# A helical minibinder for a Kitasatospora DUF6884 protein

The target is a DUF6884 domain-containing protein from the bacterium *Kitasatospora*, possibly just one domain of it. Its binding site joins a charged helical face to neighboring loops, which offer both nonpolar side chains and exposed backbone.

Target sequence: MYGATVRKLYVVSCGERKNPLAETEPVPAGLIYTGPLHKALRRAVESVIDEKAGDRLLILSDYYGLLDLSDPVRDYNGIRFKDNHLQAATKDHIYTDAVKKGVDTATEVIVVASAEYLTRCRQVWPHAGTVMEGVHGTGLMMARAKEIYTDPSRIAEFLTYAPGHGHGGRKCGVQTAH

Starting binder, 71 residues: SSEEENEALERELRRRERLLRRYRRQARRMRRNLNSDDARYDLRNLMHHIRFAERSIRRLRARIRRRRAAQ

Computed backbone of the complex, before any changes:
Amino acid sequence: MYGATVRKLYVVSCGERKNPLAETEPVPAGLIYTGPLHKALRRAVESVIDEKAGDRLLILSDYYGLLDLSDPVRDYNGIRFKDNHLQAATKDHIYTDAVKKGVDTATEVIVVASAEYLTRCRQVWPHAGTVMEGVHGTGLMMARAKEIYTDPSRIAEFLTYAPGHGHGGRKCGVQTAH
Amino acid sequence: SSEEENEALERELRRRERLLRRYRRQARRMRRNLNSDDARYDLRNLMHHIRFAERSIRRLRARIRRRRAAQ
Repeated sequence: MYGATVRKLYVVSCGERKNPLAETEPVPAGLIYTGPLHKALRRAVESVIDEKAGDRLLILSDYYGLLDLSDPVRDYNGIRFKDNHLQAATKDHIYTDAVKKGVDTATEVIVVASAEYLTRCRQVWPHAGTVMEGVHGTGLMMARAKEIYTDPSRIAEFLTYAPGHGHGGRKCGVQTAH
Repeated sequence: SSEEENEALERELRRRERLLRRYRRQARRMRRNLNSDDARYDLRNLMHHIRFAERSIRRLRARIRRRRAAQ
């Protein structure tokens, strides 16, 4: 049996504001995060993702690790990567999630989140790129996300990879283009 | 045991049905006030999850029926 191979993995950050429905029972990860930043990041990815080509979207939760939109989650009050909380998902936890979801071997990983989530993703995928290079703070991140979901072609302008991890050994403007 | 597994599946089915009813009520409320991009996005997102829940429930019901018939 031949299954789809993950082409591009998009990772968005979670958020602190949670759907009140989660107070009494688990709800899908795609419904639990209700903050405006999370939604803007989601909209940006949803404007560019091609699921038929094998693209995937996952949420990186400070507590649960990697989540599909359909994964049931509960409210986890105040656990954040930035606080180095002992219950926050570790590198090994996130890697284990990636293996279980079949995304550990993703050839292209694009982080749509702040630098702290990019750092966590790069512990699993050293080649992970970002669309938020040099973008700091919620307001500017939301503006960048809006630029993408109002004109999806612009994601290519913002996409930055770690040095030496680009495709085909291509380097900006210094290749043997002659 | 098979009986314990069937009971667990039935409990899960009831949980999913409760959530689906909550989602449908929320969708009805949201349809009354679709005057912003955020509201339209929120409804579209909720409808995606409603459709997923409906498919999930249908599959789970079929699984329970098959297990009951085999036992």

All structures and binding effects here are computed, and none has been checked by experiment. Each variant alters the binder and is compared with the baseline, the best design up to that point.

## The charged helical face

The first variant changes tyrosine 23 to glutamate and tyrosine 41 to asparagine, and its affinity is estimated to be far below the baseline's. Tyr23, on the binder's first helix, rests against the target's Leu21 and Leu31. Tyr41, on the second, lies along the target's Arg43 and Glu46 and hydrogen-bonds to the latter. With both rings gone, no reliable binding arrangement emerges.

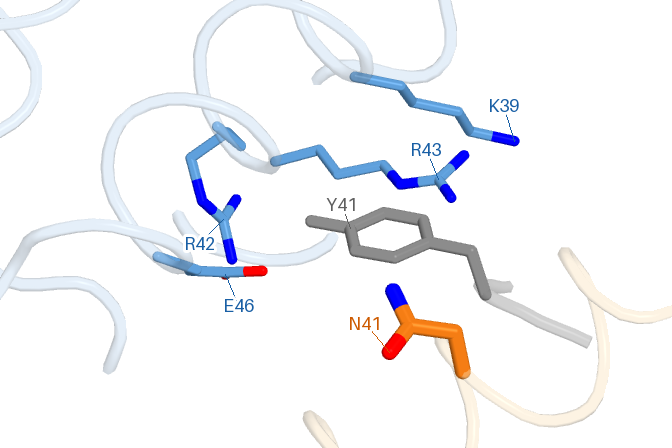
Tyrosine 41 to asparagine beside target Lys39, Arg42, Arg43 and Glu46, with the old side chain gray, the new one orange and target residues blue. These views use one predicted model apiece and draw its polar contacts as dashes; the text follows the consensus of the predictions, so the two can differ.

Next come arginine 18 to glutamine and tyrosine 41 to arginine, which the calculations indicate strongly disfavor complex formation. Binder Arg18 only grazes target Glu25, so position 41 is the likelier cause. An arginine there could pair with target Glu46, but would also face a cluster of positive charges. The complex cannot be modeled with confidence.

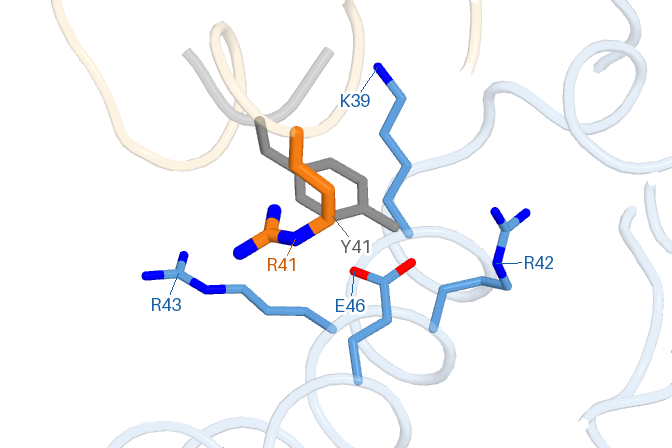
Tyrosine 41 to arginine, with target Lys39, Arg42, Arg43 and Glu46.

Should the binder carry tyrosine 41 to glutamine alone, its affinity is expected to fall sharply. Glutamine can form hydrogen bonds, yet the placement again becomes uncertain. This suggests that the tyrosine's broad ring matters, lying against the long side chains of the target's charged residues.

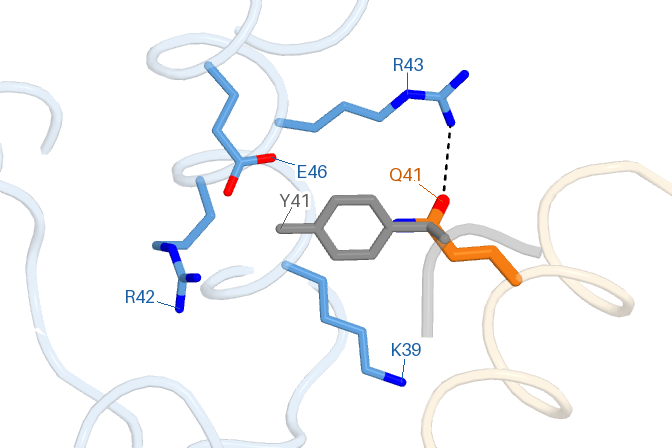
Tyrosine 41 to glutamine, with target Lys39, Arg42, Arg43 and Glu46.

## The loops from Glu25 to Pro72

Changing asparagine 45 to threonine and histidine 49 to isoleucine is predicted to strengthen binding. On the binder's second helix, Asn45 hydrogen-bonds to target Arg42 and the Gly30 backbone. Threonine keeps the Arg42 bond in this model and nestles against Gly30 and Leu31. His49 covers target Gly30, Leu31 and Leu69, whereas isoleucine meets Pro28, Leu69 and Ser70.

The whole binder also shifts. Its Tyr23 leaves the target's Leu21 and Leu31 to hydrogen-bond with the Ser70 backbone, its Leu19 reaches target Pro72, and its Phe52 draws back from Ser70. Greasier side chains may suit these loops, though neither replacement is tested alone. Both enter the baseline.

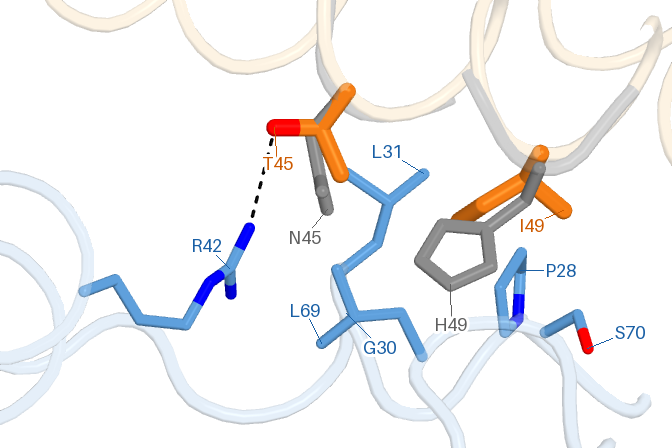
Asparagine 45 to threonine and histidine 49 to isoleucine near target Pro28, Gly30, Leu31, Arg42, Leu69 and Ser70, with the old binder laid onto the new pose.

With arginine 22 to leucine, affinity is estimated to be higher than the baseline's. This first-helix arginine touches target Pro26 and forms a salt bridge with Glu25, and leucine keeps only the proline contact. An exposed salt bridge often earns little against competing water, so a less flexible, nonpolar neighbor for the proline may be worth more. Leu22 is carried forward.

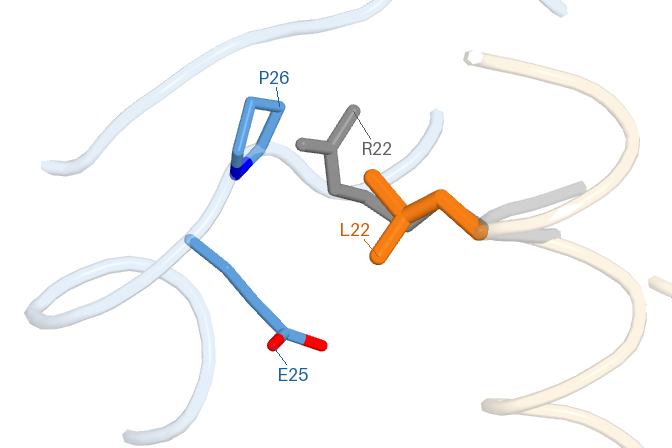
Arginine 22 to leucine, with target Glu25 and Pro26.

The calculations indicate that tyrosine 23 to valine with phenylalanine 52 to tyrosine strongly disfavors the complex. Binder Tyr23 now sits against target Pro28 while bonding to the Ser70 backbone, a reach that valine lacks. Binder Phe52 hardly meets the target, so the lost tyrosine is the likelier reason that no dependable structure results.

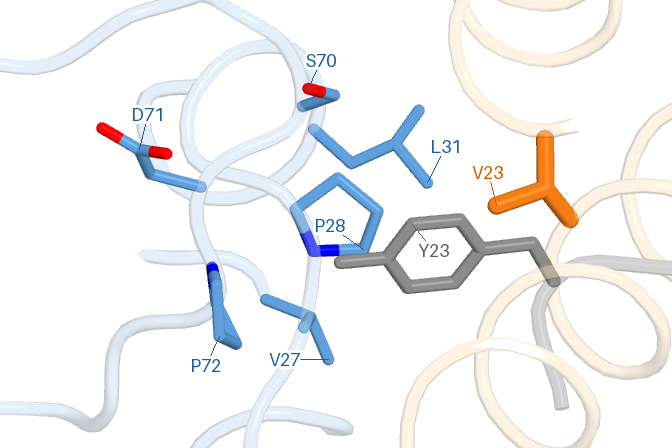
Tyrosine 23 to valine, with target Pro28, Ser70 and Pro72.

If glutamine 26 becomes isoleucine, affinity is expected to fall. From the binder's first helix, Gln26 touches target Leu21 and hydrogen-bonds to Glu25 and the Pro26 backbone. Isoleucine has no polar group to offer and merely brushes the area, which probably explains the decline.

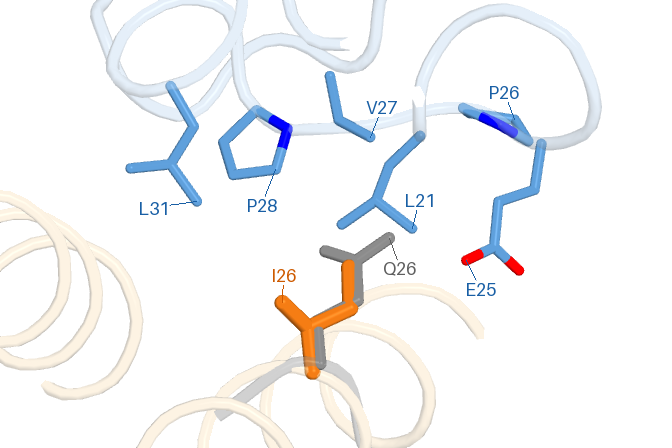
Glutamine 26 to isoleucine, with target Leu21, Glu25, Pro26 and Leu31.

Leucine 46 to alanine with phenylalanine 52 to methionine is predicted to strengthen binding. Both lie on the binder's second helix. Alanine gives up most of the leucine's contact with target Leu31, which binder Met30 now touches. Flexible Met52 settles against target Leu69 and Ser70, where the rigid ring made little contact, and binder Ile49 gains target Gly30. A few contacts around the binder's Asp38, Tyr41 and Asp42 lapse. The loops may fit better overall, but the credit cannot be divided, and both replacements join the baseline.

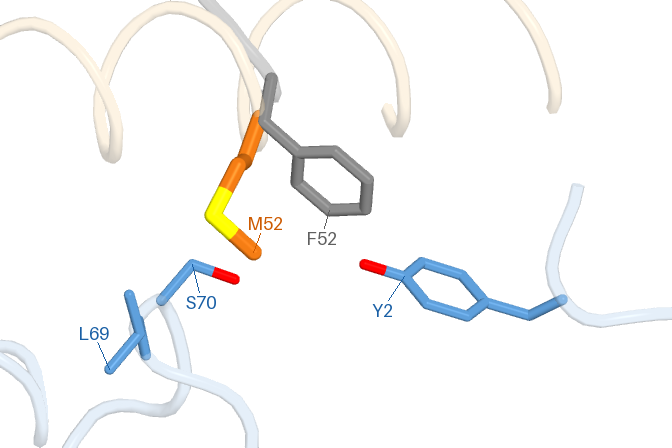
Phenylalanine 52 to methionine, with target Tyr2, Leu69 and Ser70.

For leucine 19 to lysine with tyrosine 23 to phenylalanine, estimated affinity is below the baseline's. Lysine still touches target Pro72, though it brings a charge to a nonpolar contact. Phenylalanine lies against target Pro28, Ser70 and Pro72 but lacks the hydroxyl for the Ser70 backbone bond. Either difference could be responsible.

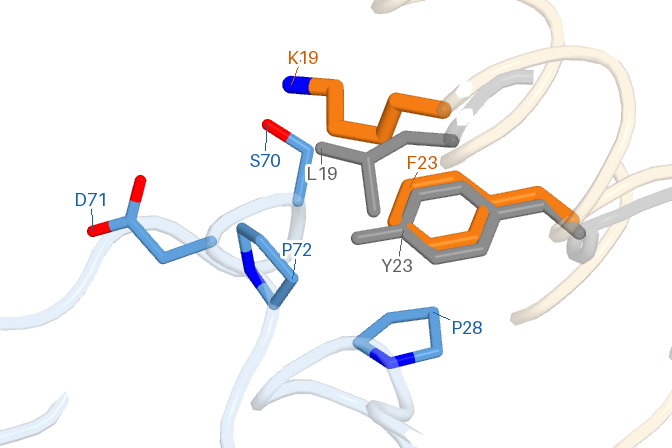
Leucine 19 to lysine and tyrosine 23 to phenylalanine, with target Pro28, Ser70 and Pro72.

Tyrosine 23 to isoleucine with isoleucine 49 to serine strongly disfavors complex formation in the calculations, which yield no trustworthy placement. Both original residues touch target Pro28 and Ser70, and Ile49 also covers Gly30 and Leu69. Shrinking both plausibly strips much of the binder's hold on these loops.

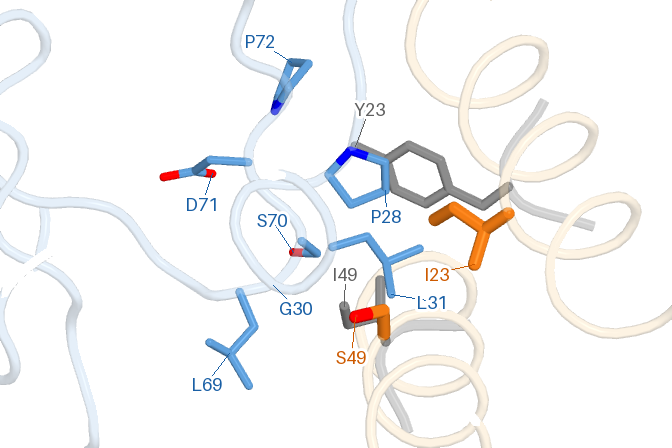
Tyrosine 23 to isoleucine and isoleucine 49 to serine, with target Pro28, Gly30, Leu69 and Ser70.

## Across the loops and the helical face

Should the binder carry tyrosine 23 to leucine and aspartate 42 to histidine, its affinity is expected to drop steeply. Leucine supplies neither ring nor hydroxyl, and histidine removes the negative charge that pairs with target Lys39. The modeled position is too uncertain to show which loss matters more.

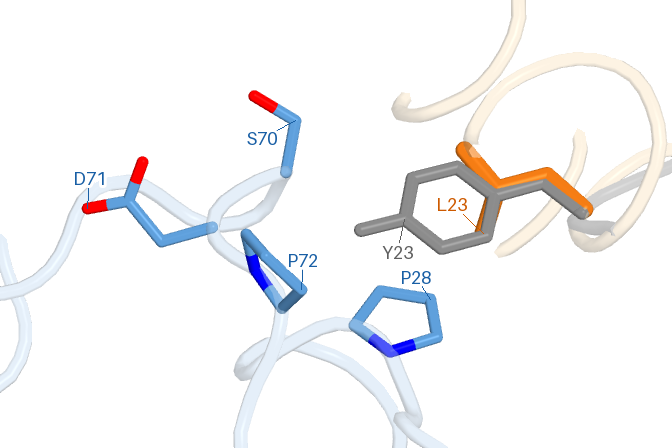
Tyrosine 23 to leucine near target Pro28, Ser70 and Pro72, with the variant laid onto the earlier design's pose.

Arginine 29 to tyrosine with tyrosine 41 to asparagine is predicted to weaken binding. The binder's first helix loses Arg29's salt bridge to target Glu25. Its second loses the ring that now spans target Lys39, Arg42, Arg43 and Glu46, and neither new residue makes steady contact. Unlike the earlier Asn41 variant, this one still docks, perhaps because it has Tyr23 and the revised loop contacts.

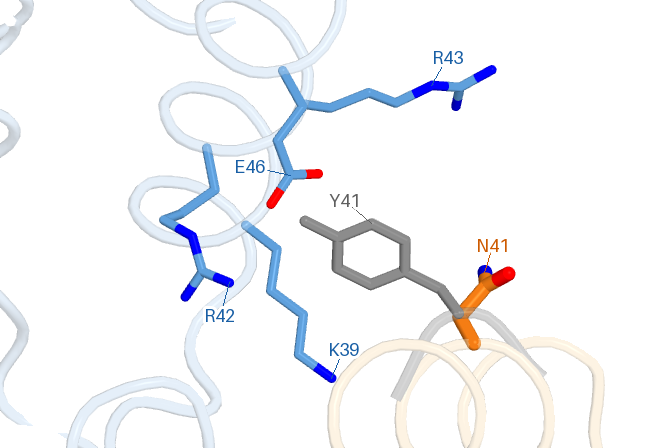
Tyrosine 41 to asparagine, with target Lys39, Arg42, Arg43 and Glu46.

The variant with tyrosine 41 to serine and aspartate 42 to valine has an estimated affinity far below the baseline's. Serine is too small to span the charged face, and valine cannot form the salt bridge to target Lys39. Losing these adjacent anchors together may be why no convincing complex appears.

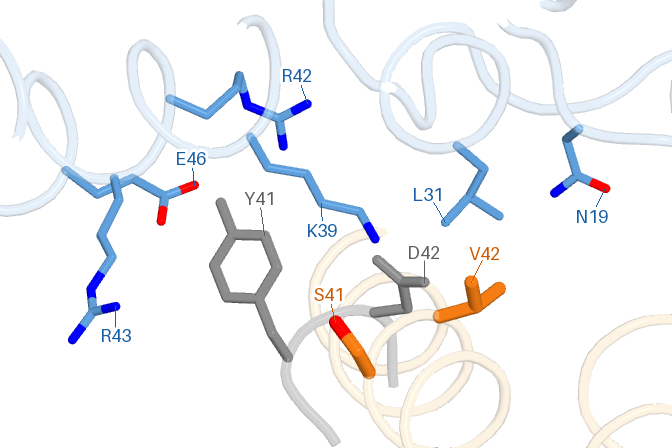
Tyrosine 41 to serine and aspartate 42 to valine, with target Lys39, Arg42, Arg43 and Glu46.

The calculations indicate that threonine 45 to tryptophan disfavors complex formation. Threonine fits against target Gly30 and Leu31, while tryptophan bonds to the Gly30 backbone and reaches Arg42, Glu46 and Leu69. Binder Arg55 even gains a salt bridge to target Glu51. However, binder Tyr41 loses target Lys39 and Arg42, and binder Met30 loses Leu31, suggesting that the bulky ring unsettles its neighbors.

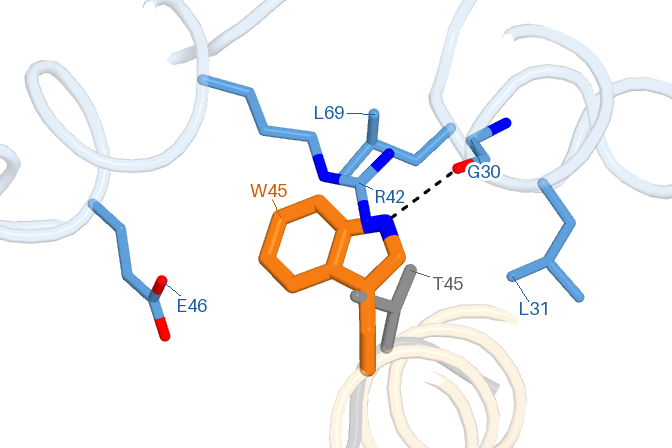
Threonine 45 to tryptophan, with target Gly30, Leu31, Arg42, Glu46 and Leu69.

With glutamine 26 to tyrosine and tyrosine 41 to isoleucine, affinity is expected to fall sharply. Tyr26 preserves the glutamine's hydrogen bonds and adds contact with target Val27 and Pro28. Ile41, though, touches only target Arg43. The binder also loses Asp38's salt bridge to target Lys39 and some loop contacts at Thr45 and Met52. Position 41 is the likelier cause, given its earlier variants.

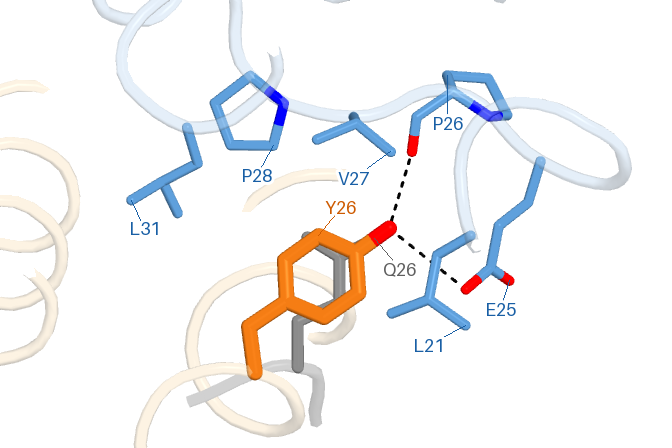
Glutamine 26 to tyrosine, with target Leu21, Glu25, Pro26, Val27 and Pro28.

## What this target wants

The best design carries Leu22, Thr45, Ala46, Ile49 and Met52. Its interface is modeled with confidence, and it is predicted to bind far better than the starting binder.

Final sequence: SSEEENEALERELRRRERLLRLYRRQARRMRRNLNSDDARYDLRTAMHIIRMAERSIRRLRARIRRRRAAQ

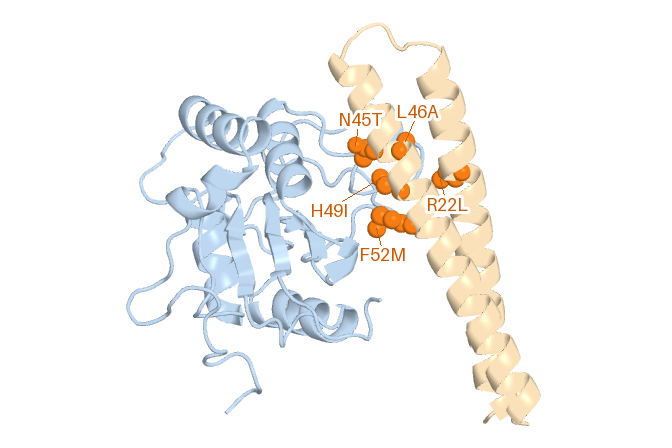
The final complex, with the target pale blue, the binder pale orange and the side chains that differ from the start as orange spheres.

The predictions favor two tyrosines on the binder. Tyr41 spreads over the charged helical face and bonds to target Glu46. Tyr23 links target Pro28 to the Ser70 backbone, although it is never replaced alone. Every variant lacking either one fares worse than its baseline.

Against the loops, the models favor modestly sized, largely nonpolar binder side chains: leucine at 19 and 22, threonine at 45 with isoleucine at 49, and alanine at 46 with methionine at 52. Binder position 26 appears to need a hydrogen-bonding group. Binder Arg29 pairs with target Glu25, and binder Asp38 and Asp42 with target Lys39, though these salt bridges are not tested individually.

The predictions argue against giving up either tyrosine, making position 26 purely nonpolar, or crowding position 45 with a large ring.